Redesigning an antibody Fv against an HMA domain-containing protein

The target, an HMA domain-containing protein from the Microgenomates group: MNNGQDNKPKVLRFSIKGMHCPSCAILIESDLEDAGVKVSCSYAKQLLEVETPFRSQASEGQAETEKTVKKVVEDLGYKIEAL

The starting antibody Fv: VH: QVQLQESGPGLVKPSETLSLTCTVSGGSSISSNHLWGWIRQPPGKGLEWIGSIDYEGITYYNPSLKSRVTISVDTSKNQFSLKMNSMTAADTAVYYCARVLTGYDEFTGRFIDFLIRYWGQGTLVTVSS VL: QSALTQPPSVSGAPGQRVAISCTGSSANTIDGNFVHWYQQLPRTAPKLLIYGNSEKLSGVPDRFSGSQSGTSASLVITGLQPEDEADYFCQSWDTRLGALVFGTGTKVTVL

Here is the predicted structure of the unmutated complex.
């Protein structure tokens, strides 16, 4: 039963290039969390996953999230591409 | 940007207790999964970690200082504090608060090294009669 | 005892290469744990320069590099510049002590 309060997170995925240690992933997660973004970063997969609320229809909201994610990650010195 | 600011007295008499507070601002919250630490540096000398605390109040102390140190957190105020008993002239130092990043690396199966992304400006504490 | 050992000072003329060693006294520190490096300009707080042995934040000049092998880590500055004059500290975790440990610090002087 979908009760309307259970949002199934839409997961945005990004490839991150240049992570050479697990500390890289921890730092990326920390800086993105400071920017209000809920994330999971995998050093082994070179992958960043970003959660958005289910029913965010928002091509504009998704674009703003992607812009924030890219800025934070690039300020840390990594290359990032949406998947 | 995350900012940390130390506050407290700059002068402490020998045998008295130092009490310092760190206020965290700039979009960060002490209720996050970070460790919040204290580090000191005697003038012209190196850095010494004093201890750290998580948002649940679990503390980690430098074994060499543990008997005189208490670190506490007040998540409602985004603050954490240091008390250090029985101060002597050897405790004269700049005291820094810091945000310490830590995590578990499932790839290697080990606890990932602790790194310090953000430091406070530091406050000089002089112990003098 | 668990401090990471660094040379007290190194110096070089502008454009020269300097290297700063950071040596642990046991395998419980650098060998098995990552090393981070901090730059401390006079009368300022340290700031993160290199993390995870060799990773650089955006804005850290290419002339800085870090490496780790065994119980030793190294920070190298190629093409030394006057603004690099500062104190440099390595830092790691000591698994046996359960403590953050800093190196003894190295003053870099630009001649």
């Amino acid at each position: 039963m979908n009760n309307g309060q259970d949002n199934k997170p839409k997961v945005l995925r990004f490839s991150i290039k240049g992570m050479h240690c697990p500390s890289c992933a921890i730092l990326i997660e920390s800086d993105l969390e400071d920017a209000g973004v809920k994330v999971s970063c995998s050093y082994a997969k070179q992958l960043l996953e970003v959660e958005t609320p289910f029913r965010s229809q928002a091509s504009e909201g998704q674009a703003e999230t992607e812009k924030t994610v890219k800025k934070v990650v690039e300020d840390l010195g990594y290359k990032i591409e949406a998947l | 940007q995350v900012q940390l600011q130390e506050s407290g007295p700059g002068l402490v008499k020998p045998s008295e207790t130092l009490s310092l507070t760190c206020t965290v601002s700039g979009g960060s919250s002490i209720s996050s999964n970070h460790l919040w630490g204290w580090i000191r540096q005697p003038p012209g000398k190196g850095l010494e970690w004093i201890g750290s605390i998580d948002y649940e109040g679990i503390t980690y102390y430098n074994p060499s200082l543990k008997s005189r140190v208490t670190i506490s957190v007040d998540t409602s105020k985004n603050q954490f504090s240091l008390k250090m008993n029985s101060m002597t002239a050897a405790d004269t130092a700049v005291y820094y608060c810091a945000r310490v990043l830590t995590g578990y690396d499932e790839f290697t199966g080990r606890f990932i090294d602790f790194l310090i992304r953000y430091w406070g400006q530091g406050t000089l504490v002089t112990v003098s009669s | 005892q668990s401090a990471l050992t660094q040379p007290p000072s190194v110096s070089g003329a502008p454009g020269q290469r300097v290297a700063i060693s950071c040596t642990g006294s046991s395998a419980n520190t650098i060998d098995g744990n990552f090393v981070h490096w901090y730059q401390q300009l006079p009368r300022t707080a340290p700031k993160l320069l290199i993390y995870g042995n060799s990773e650089k934040l955006s804005g850290v000049p290419d002339r800085f590099s870090g490496s780790q092998s065994g119980t030793s880590a190294s920070l190298v500055i190629t093409g030394l510049q006057p603004e690099d004059e500062a104190d440099y500290f390595c830092q790691s975790w000591d698994t046996r002590l359960g403590a953050l440990v800093f190196g003894t610090g190295t003053k870099v002087t630009v001649l």

The site centers on a target helix running from P22 to D34, with further patches at S42 to A44 and D75 to Y78. At the start, heavy-chain R99 and R117 form salt bridges with target D34 and D31, while heavy-chain L101 and I112 lie against the helix. Light-chain F34, Y51 and E55 gather around target H20 to C24. Numbering is sequential along each chain and follows no antibody scheme.

All structures and binding effects here are model predictions, so experiments might show something different.

Round 1 makes the heavy-chain replacement T102S, and the variant is predicted to keep the affinity of the starting design, which remains the running best. This CDR-H3 residue only grazes target I26 as either threonine or serine, so the lost methyl group probably contributes little.

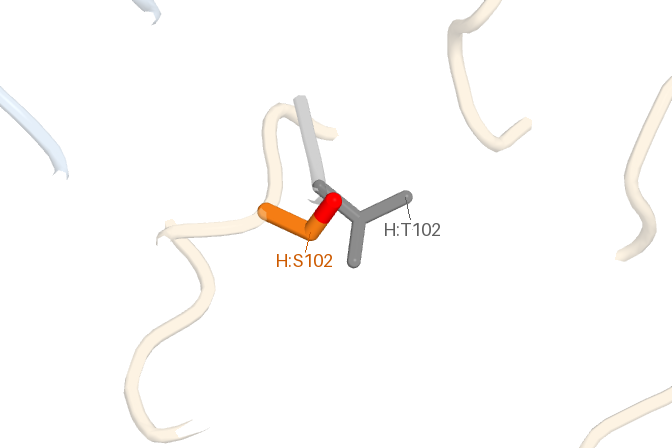
Heavy-chain T102S, with no target residue near enough to draw; close-ups show the old side chain in gray, the new in orange and target residues in blue. Throughout, dashed lines are the polar contacts of just the one model drawn; the text counts only contacts that most of the models share.

Round 2 tries light-chain E55V, a keeper that is predicted to bind better. In CDR-L2, the glutamate hydrogen-bonds to the backbone of target H20 and rests against H20, C21 and C24. Valine exchanges these contacts for packing against target Y78. A plausible reading is that this partly nonpolar patch suits a hydrophobic side chain better than a charge, which is costly to draw out of water. E55V is carried forward.

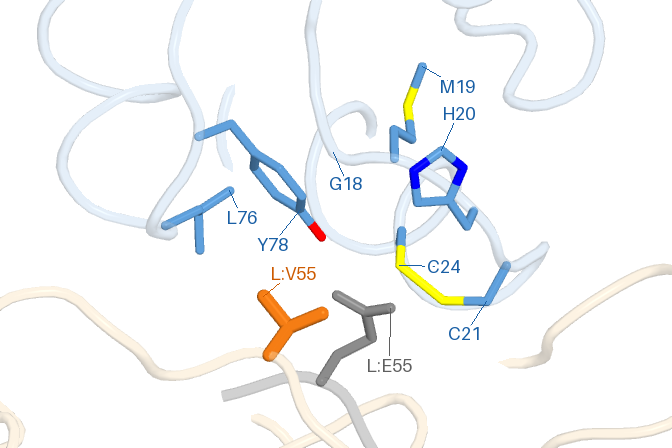
Light-chain E55V among target H20, C21, C24, L76 and Y78.

In round 3, the binder carrying heavy-chain R99S is computed to bind less favorably than the running best. The CDR-H3 arginine makes a salt bridge with target D34 and a hydrogen bond to target S30. Serine, short and uncharged, holds no lasting contact, which likely explains the loss. Arginine stays.

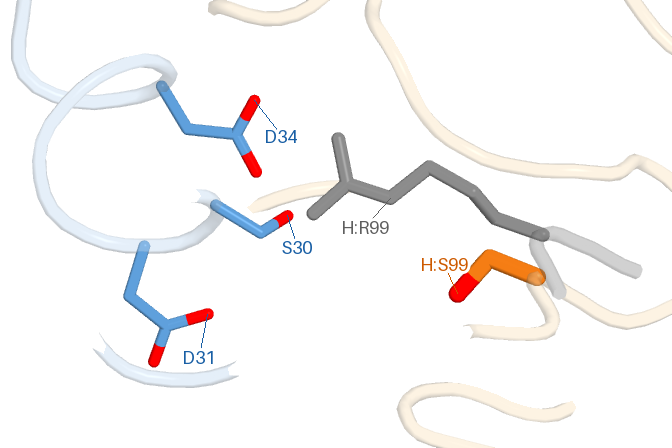
Heavy-chain R99S beside target S30, D31 and D34.

With heavy-chain Y118P in round 4, the modelled complex stays about as stable as before. This CDR-H3 tyrosine merely brushes target D31 and D34, and proline has no persistent contact, so there seems to be little to lose. As with every tie, the running best is unchanged.

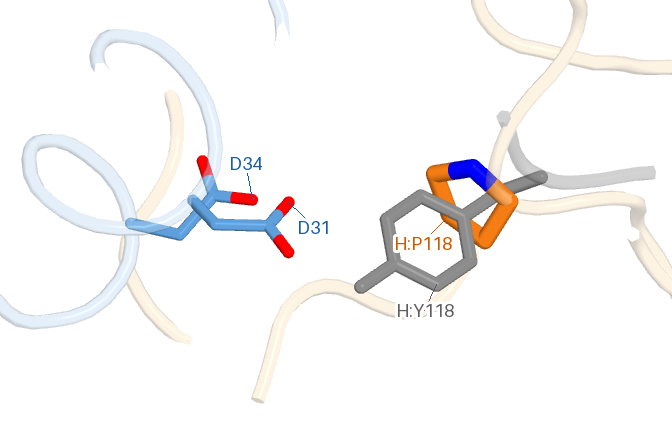
Heavy-chain Y118P near target D31 and D34.

For the binder carrying heavy-chain I30K in round 5, predicted association is favored over the running best. Neither side chain at this CDR-H1 position steadily touches the target, but its neighbors gain hydrogen bonds: heavy-chain S31 to target E33, and heavy-chain N33 to target E29. Lysine may shift the loop, or its charge may complement this acidic stretch from a distance. I30K joins light-chain E55V in the running best.

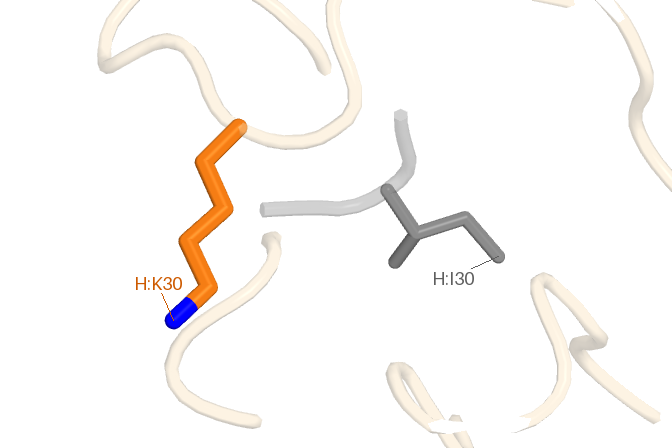
Heavy-chain I30K, with the old binder laid onto the new pose and no target residue near enough to draw.

In round 6, the predicted outcome for light-chain V55M against the running best is a wash. Methionine leans on target Y78 just as valine does, and its extra length appears to add nothing. Valine stays.

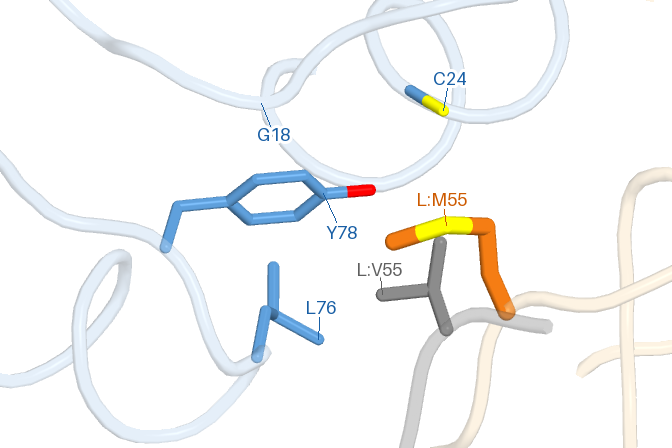
Light-chain V55M with target G18, C24, L76 and Y78.

Round 7 tries heavy-chain R99I, and the variant is predicted to lose a great deal of affinity. The arginine's bonds to target D34 and S30 disappear, and isoleucine supplies no substitute. Heavy-chain S28 also leaves target E33, and heavy-chain N33 loses its bond to target E29, although light-chain Y51 gains contact with target C24. The disturbance in CDR-H1 may be why isoleucine fares worse than serine. The replacement is dropped.

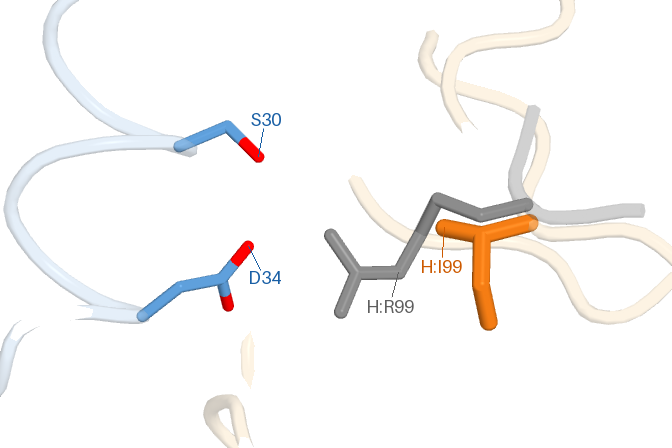
Heavy-chain R99I beside target S30 and D34.

Round 8 brings heavy-chain T102N: no predicted gain, no predicted loss. Like threonine, asparagine only skims target I26. Elsewhere, heavy-chain D105 gains a hydrogen bond to target Y43 and light-chain Y51 meets target C24, a reminder that added contacts need not improve a design.

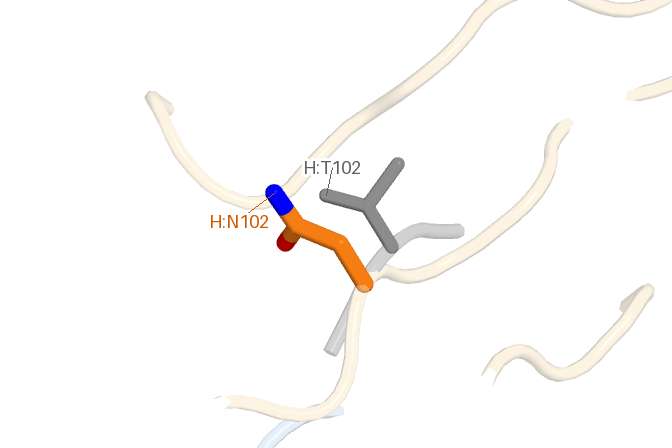
Heavy-chain T102N, with no target residue close enough to show.

In round 9, the binder carrying heavy-chain N33S is computed to bind comparably to the running best. The CDR-H1 asparagine rests on target I26 and hydrogen-bonds to E29, whereas serine only brushes target I26 and E33. New packing of heavy-chain H34 against target S30 may compensate, or the lost bond may be worth little.

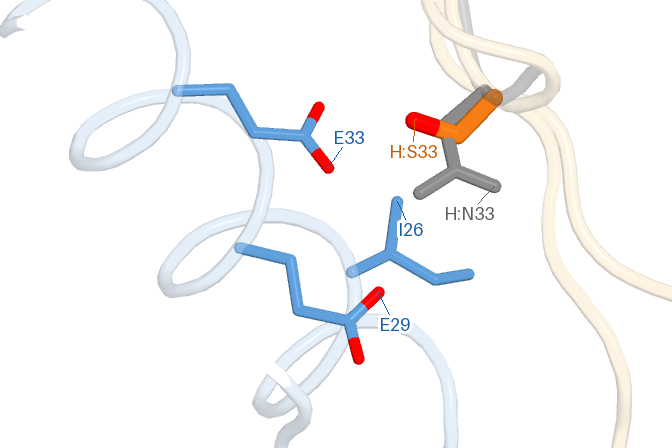
Heavy-chain N33S facing target I26, E29 and E33.

With heavy-chain F107E in round 10, the complex is predicted to hold as well as before. The CDR-H3 phenylalanine lies against target Y43 and A44. Glutamate keeps the A44 contact and hydrogen-bonds to target S42, apparently an even trade of aromatic packing for a polar bond.

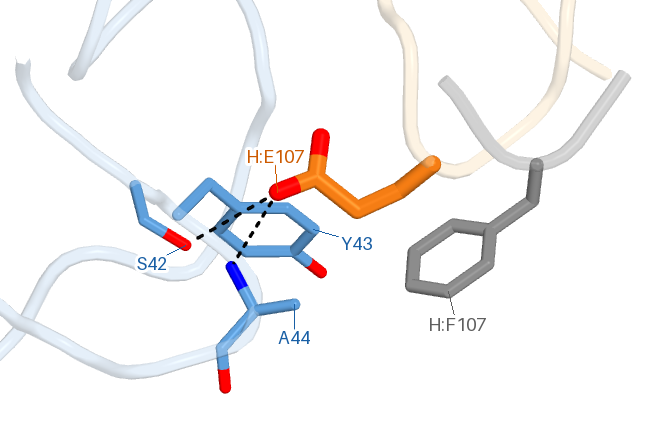
Heavy-chain F107E by target S42, Y43 and A44, with the old binder laid onto the new pose.

For light-chain Y51F in round 11, predicted association is on par with the running best. This framework tyrosine touches target L27 and Y78 and hydrogen-bonds to Y78 and the L76 backbone. Phenylalanine lacks the hydroxyl and settles against target S23, C24 and L27. Nearby contacts rearrange, with light-chain V55 moving from target Y78 to C24. Ring packing and these shifts seem to make up for the missing bonds.

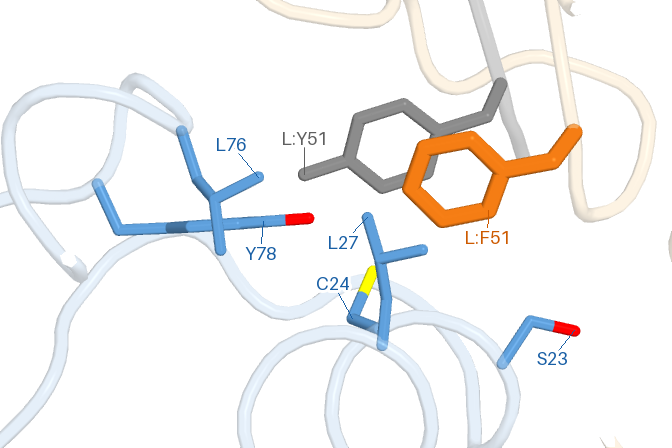
Light-chain Y51F among target S23, C24, L27, L76 and Y78.

In round 12, heavy-chain S28T is a wash in predicted binding. The CDR-H1 serine touches target E33 and makes a backbone hydrogen bond with target D34. Threonine maintains neither, which suggests that these contacts carry little weight.

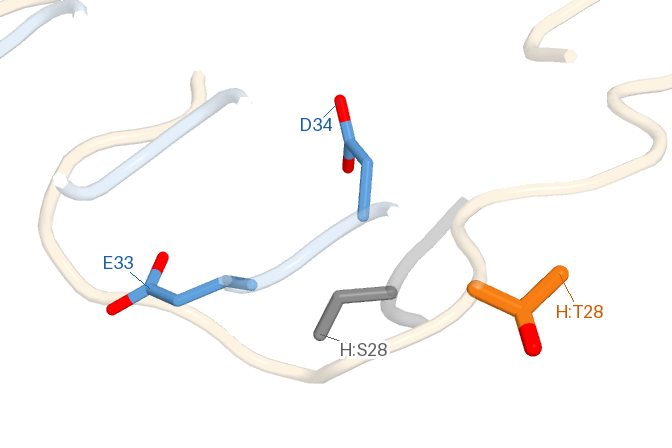
Heavy-chain S28T near target E33 and D34.

Round 13 tries light-chain V55L, which is expected to keep the affinity of the running best. Leucine sits against target C24 instead of Y78, and heavy-chain D105 gains a hydrogen bond to target Y43. With valine, methionine and leucine faring alike, nonpolar character, or simply the absence of glutamate, seems to matter more than shape.

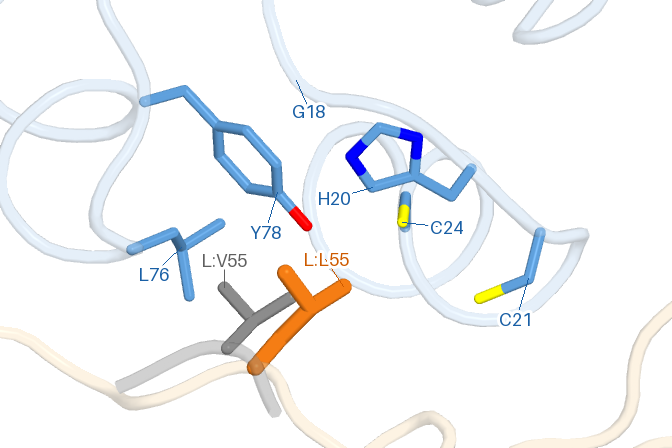
Light-chain V55L among target H20, C21, C24, L76 and Y78.

Round 14 brings heavy-chain S28R, with neither gain nor loss predicted. Arginine might seem a natural partner for target E33 and D34, which serine contacts, but it only grazes them. The hydrogen bonds from heavy-chain S31 and N33 to target E33 and E29 vanish, perhaps offset by heavy-chain H34 meeting target S30 and light-chain Y51 meeting target C24.

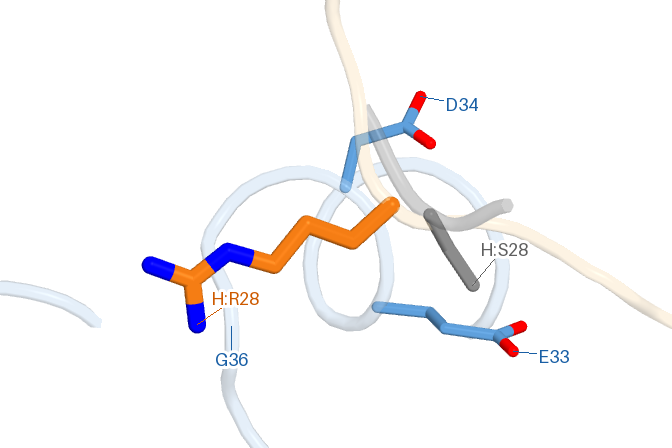
Heavy-chain S28R near target E33, D34 and G36.

In round 15, the binder carrying heavy-chain Y104L is computed to bind more favorably than the running best. Neither residue at this CDR-H3 position holds a target contact, and the changes appear across the interface. Light-chain Y51 gains packing with target S23 and C24 but loses its bond to the L76 backbone, light-chain V55 leaves target Y78, and light-chain S58 changes how it bonds to the target D75 backbone. These exchanges do not clearly explain the gain. Y104L is carried forward.

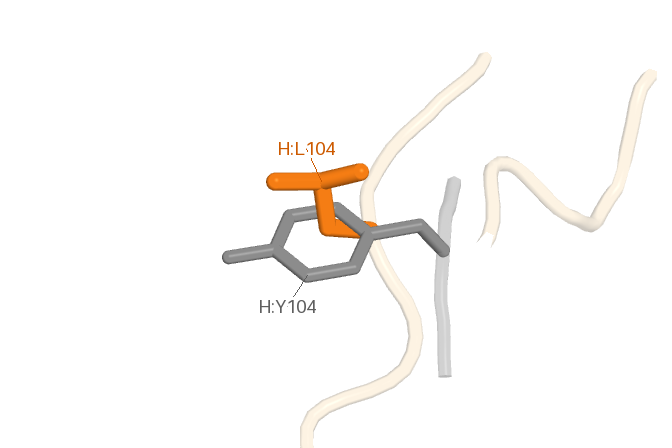
Heavy-chain Y104L, with the old binder laid onto the new pose and no target residue close enough to show.

Owing to heavy-chain D113R in round 16, the modelled complex weakens sharply. The CDR-H3 aspartate nestles against target S23, hydrogen-bonding to its side chain and backbone. A small acidic group suits the first turn of a helix, where backbone amides lack partners, and a long, positive arginine probably cannot fill that role. It makes no lasting contact, and other hydrogen bonds, to target E29 and D75, go too, despite some new packing elsewhere. Aspartate stays.

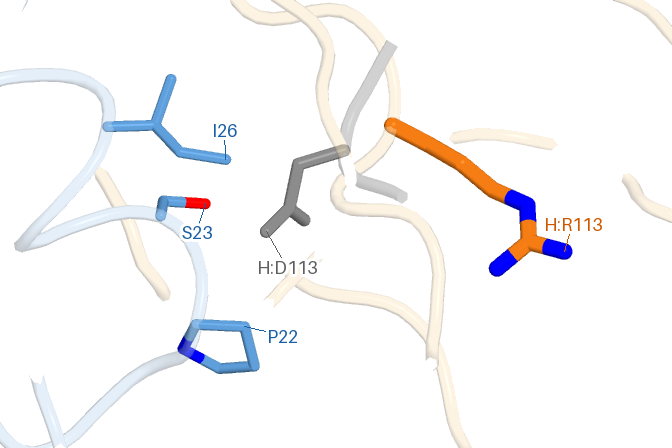
Heavy-chain D113R beside target P22, S23 and I26.

For heavy-chain G103D in round 17, predicted association is disfavored relative to the running best. The CDR-H3 glycine hardly reaches target I26, while aspartate presses against S23 and I26. Light-chain Y51 gains contacts, but heavy-chain E106 lets go of target S42 and heavy-chain N33 loses its bond to target E29. A charge beside nonpolar I26 may be costly, or the loop may need glycine's flexibility. Glycine stays.

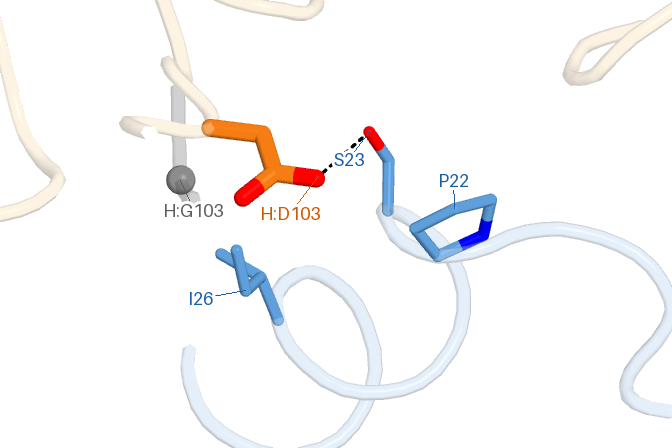
Heavy-chain G103D by target P22, S23 and I26, with the old binder laid onto the new pose.

In round 18, the predicted outcome for light-chain Y51N against the running best is a loss. Asparagine preserves the hydrogen bond to target Y78 but gives up the packing against S23, C24 and L27, and light-chain S58 loses its bond to target D75. Since phenylalanine is tolerated here, the ring appears to matter more than the hydroxyl. Tyrosine stays.

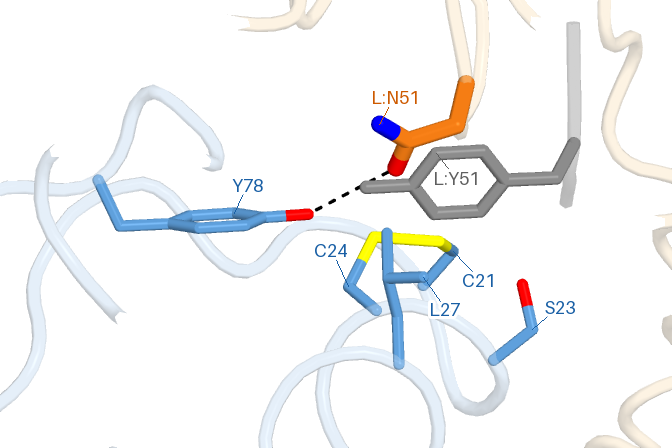
Light-chain Y51N among target C21, S23, C24, L27 and Y78.

The best design overall is light-chain E55V + heavy-chain I30K + heavy-chain Y104L. It is predicted to bind far better than the start, with moderate confidence in the modelled interface.

The final sequence: VH: QVQLQESGPGLVKPSETLSLTCTVSGGSSKSSNHLWGWIRQPPGKGLEWIGSIDYEGITYYNPSLKSRVTISVDTSKNQFSLKMNSMTAADTAVYYCARVLTGLDEFTGRFIDFLIRYWGQGTLVTVSS VL: QSALTQPPSVSGAPGQRVAISCTGSSANTIDGNFVHWYQQLPRTAPKLLIYGNSVKLSGVPDRFSGSQSGTSASLVITGLQPEDEADYFCQSWDTRLGALVFGTGTKVTVL

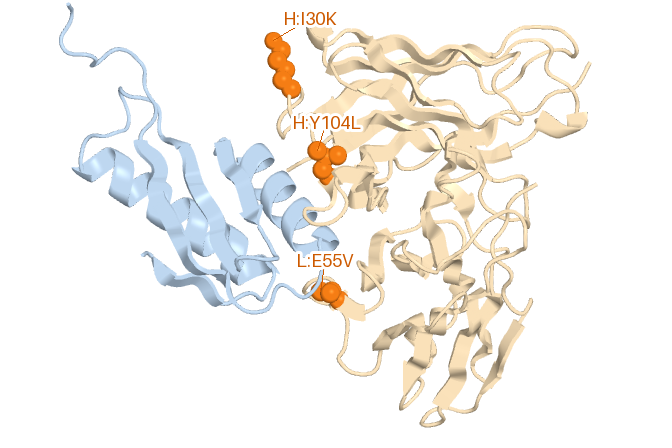
The whole final complex, with the target in pale blue, the binder in pale orange and side chains that differ from the start as orange spheres.

The predictions favor a binder that meets each end of the target helix with the matching charge: arginine at heavy-chain 99 for target D34, and aspartate at heavy-chain 113 for target S23. Between them, heavy-chain L101 covers target I26 and S30 and heavy-chain R117 pairs with target D31, though no round tests either. Light-chain 51 does best with an aromatic ring against target S23, C24 and L27, and light-chain 55 with a nonpolar side chain such as valine, methionine or leucine. Lysine at heavy-chain 30 and leucine at heavy-chain 104 are also favored, apparently indirectly.

Heavy-chain 28, 33, 102, 107 and 118 accept the replacements tried without predicted benefit. What the predictions disfavor is trading the arginine at heavy-chain 99 for a shorter neutral residue, reversing the charge at heavy-chain 113, putting aspartate in place of glycine at heavy-chain 103, removing the ring at light-chain 51, and leaving glutamate at light-chain 55.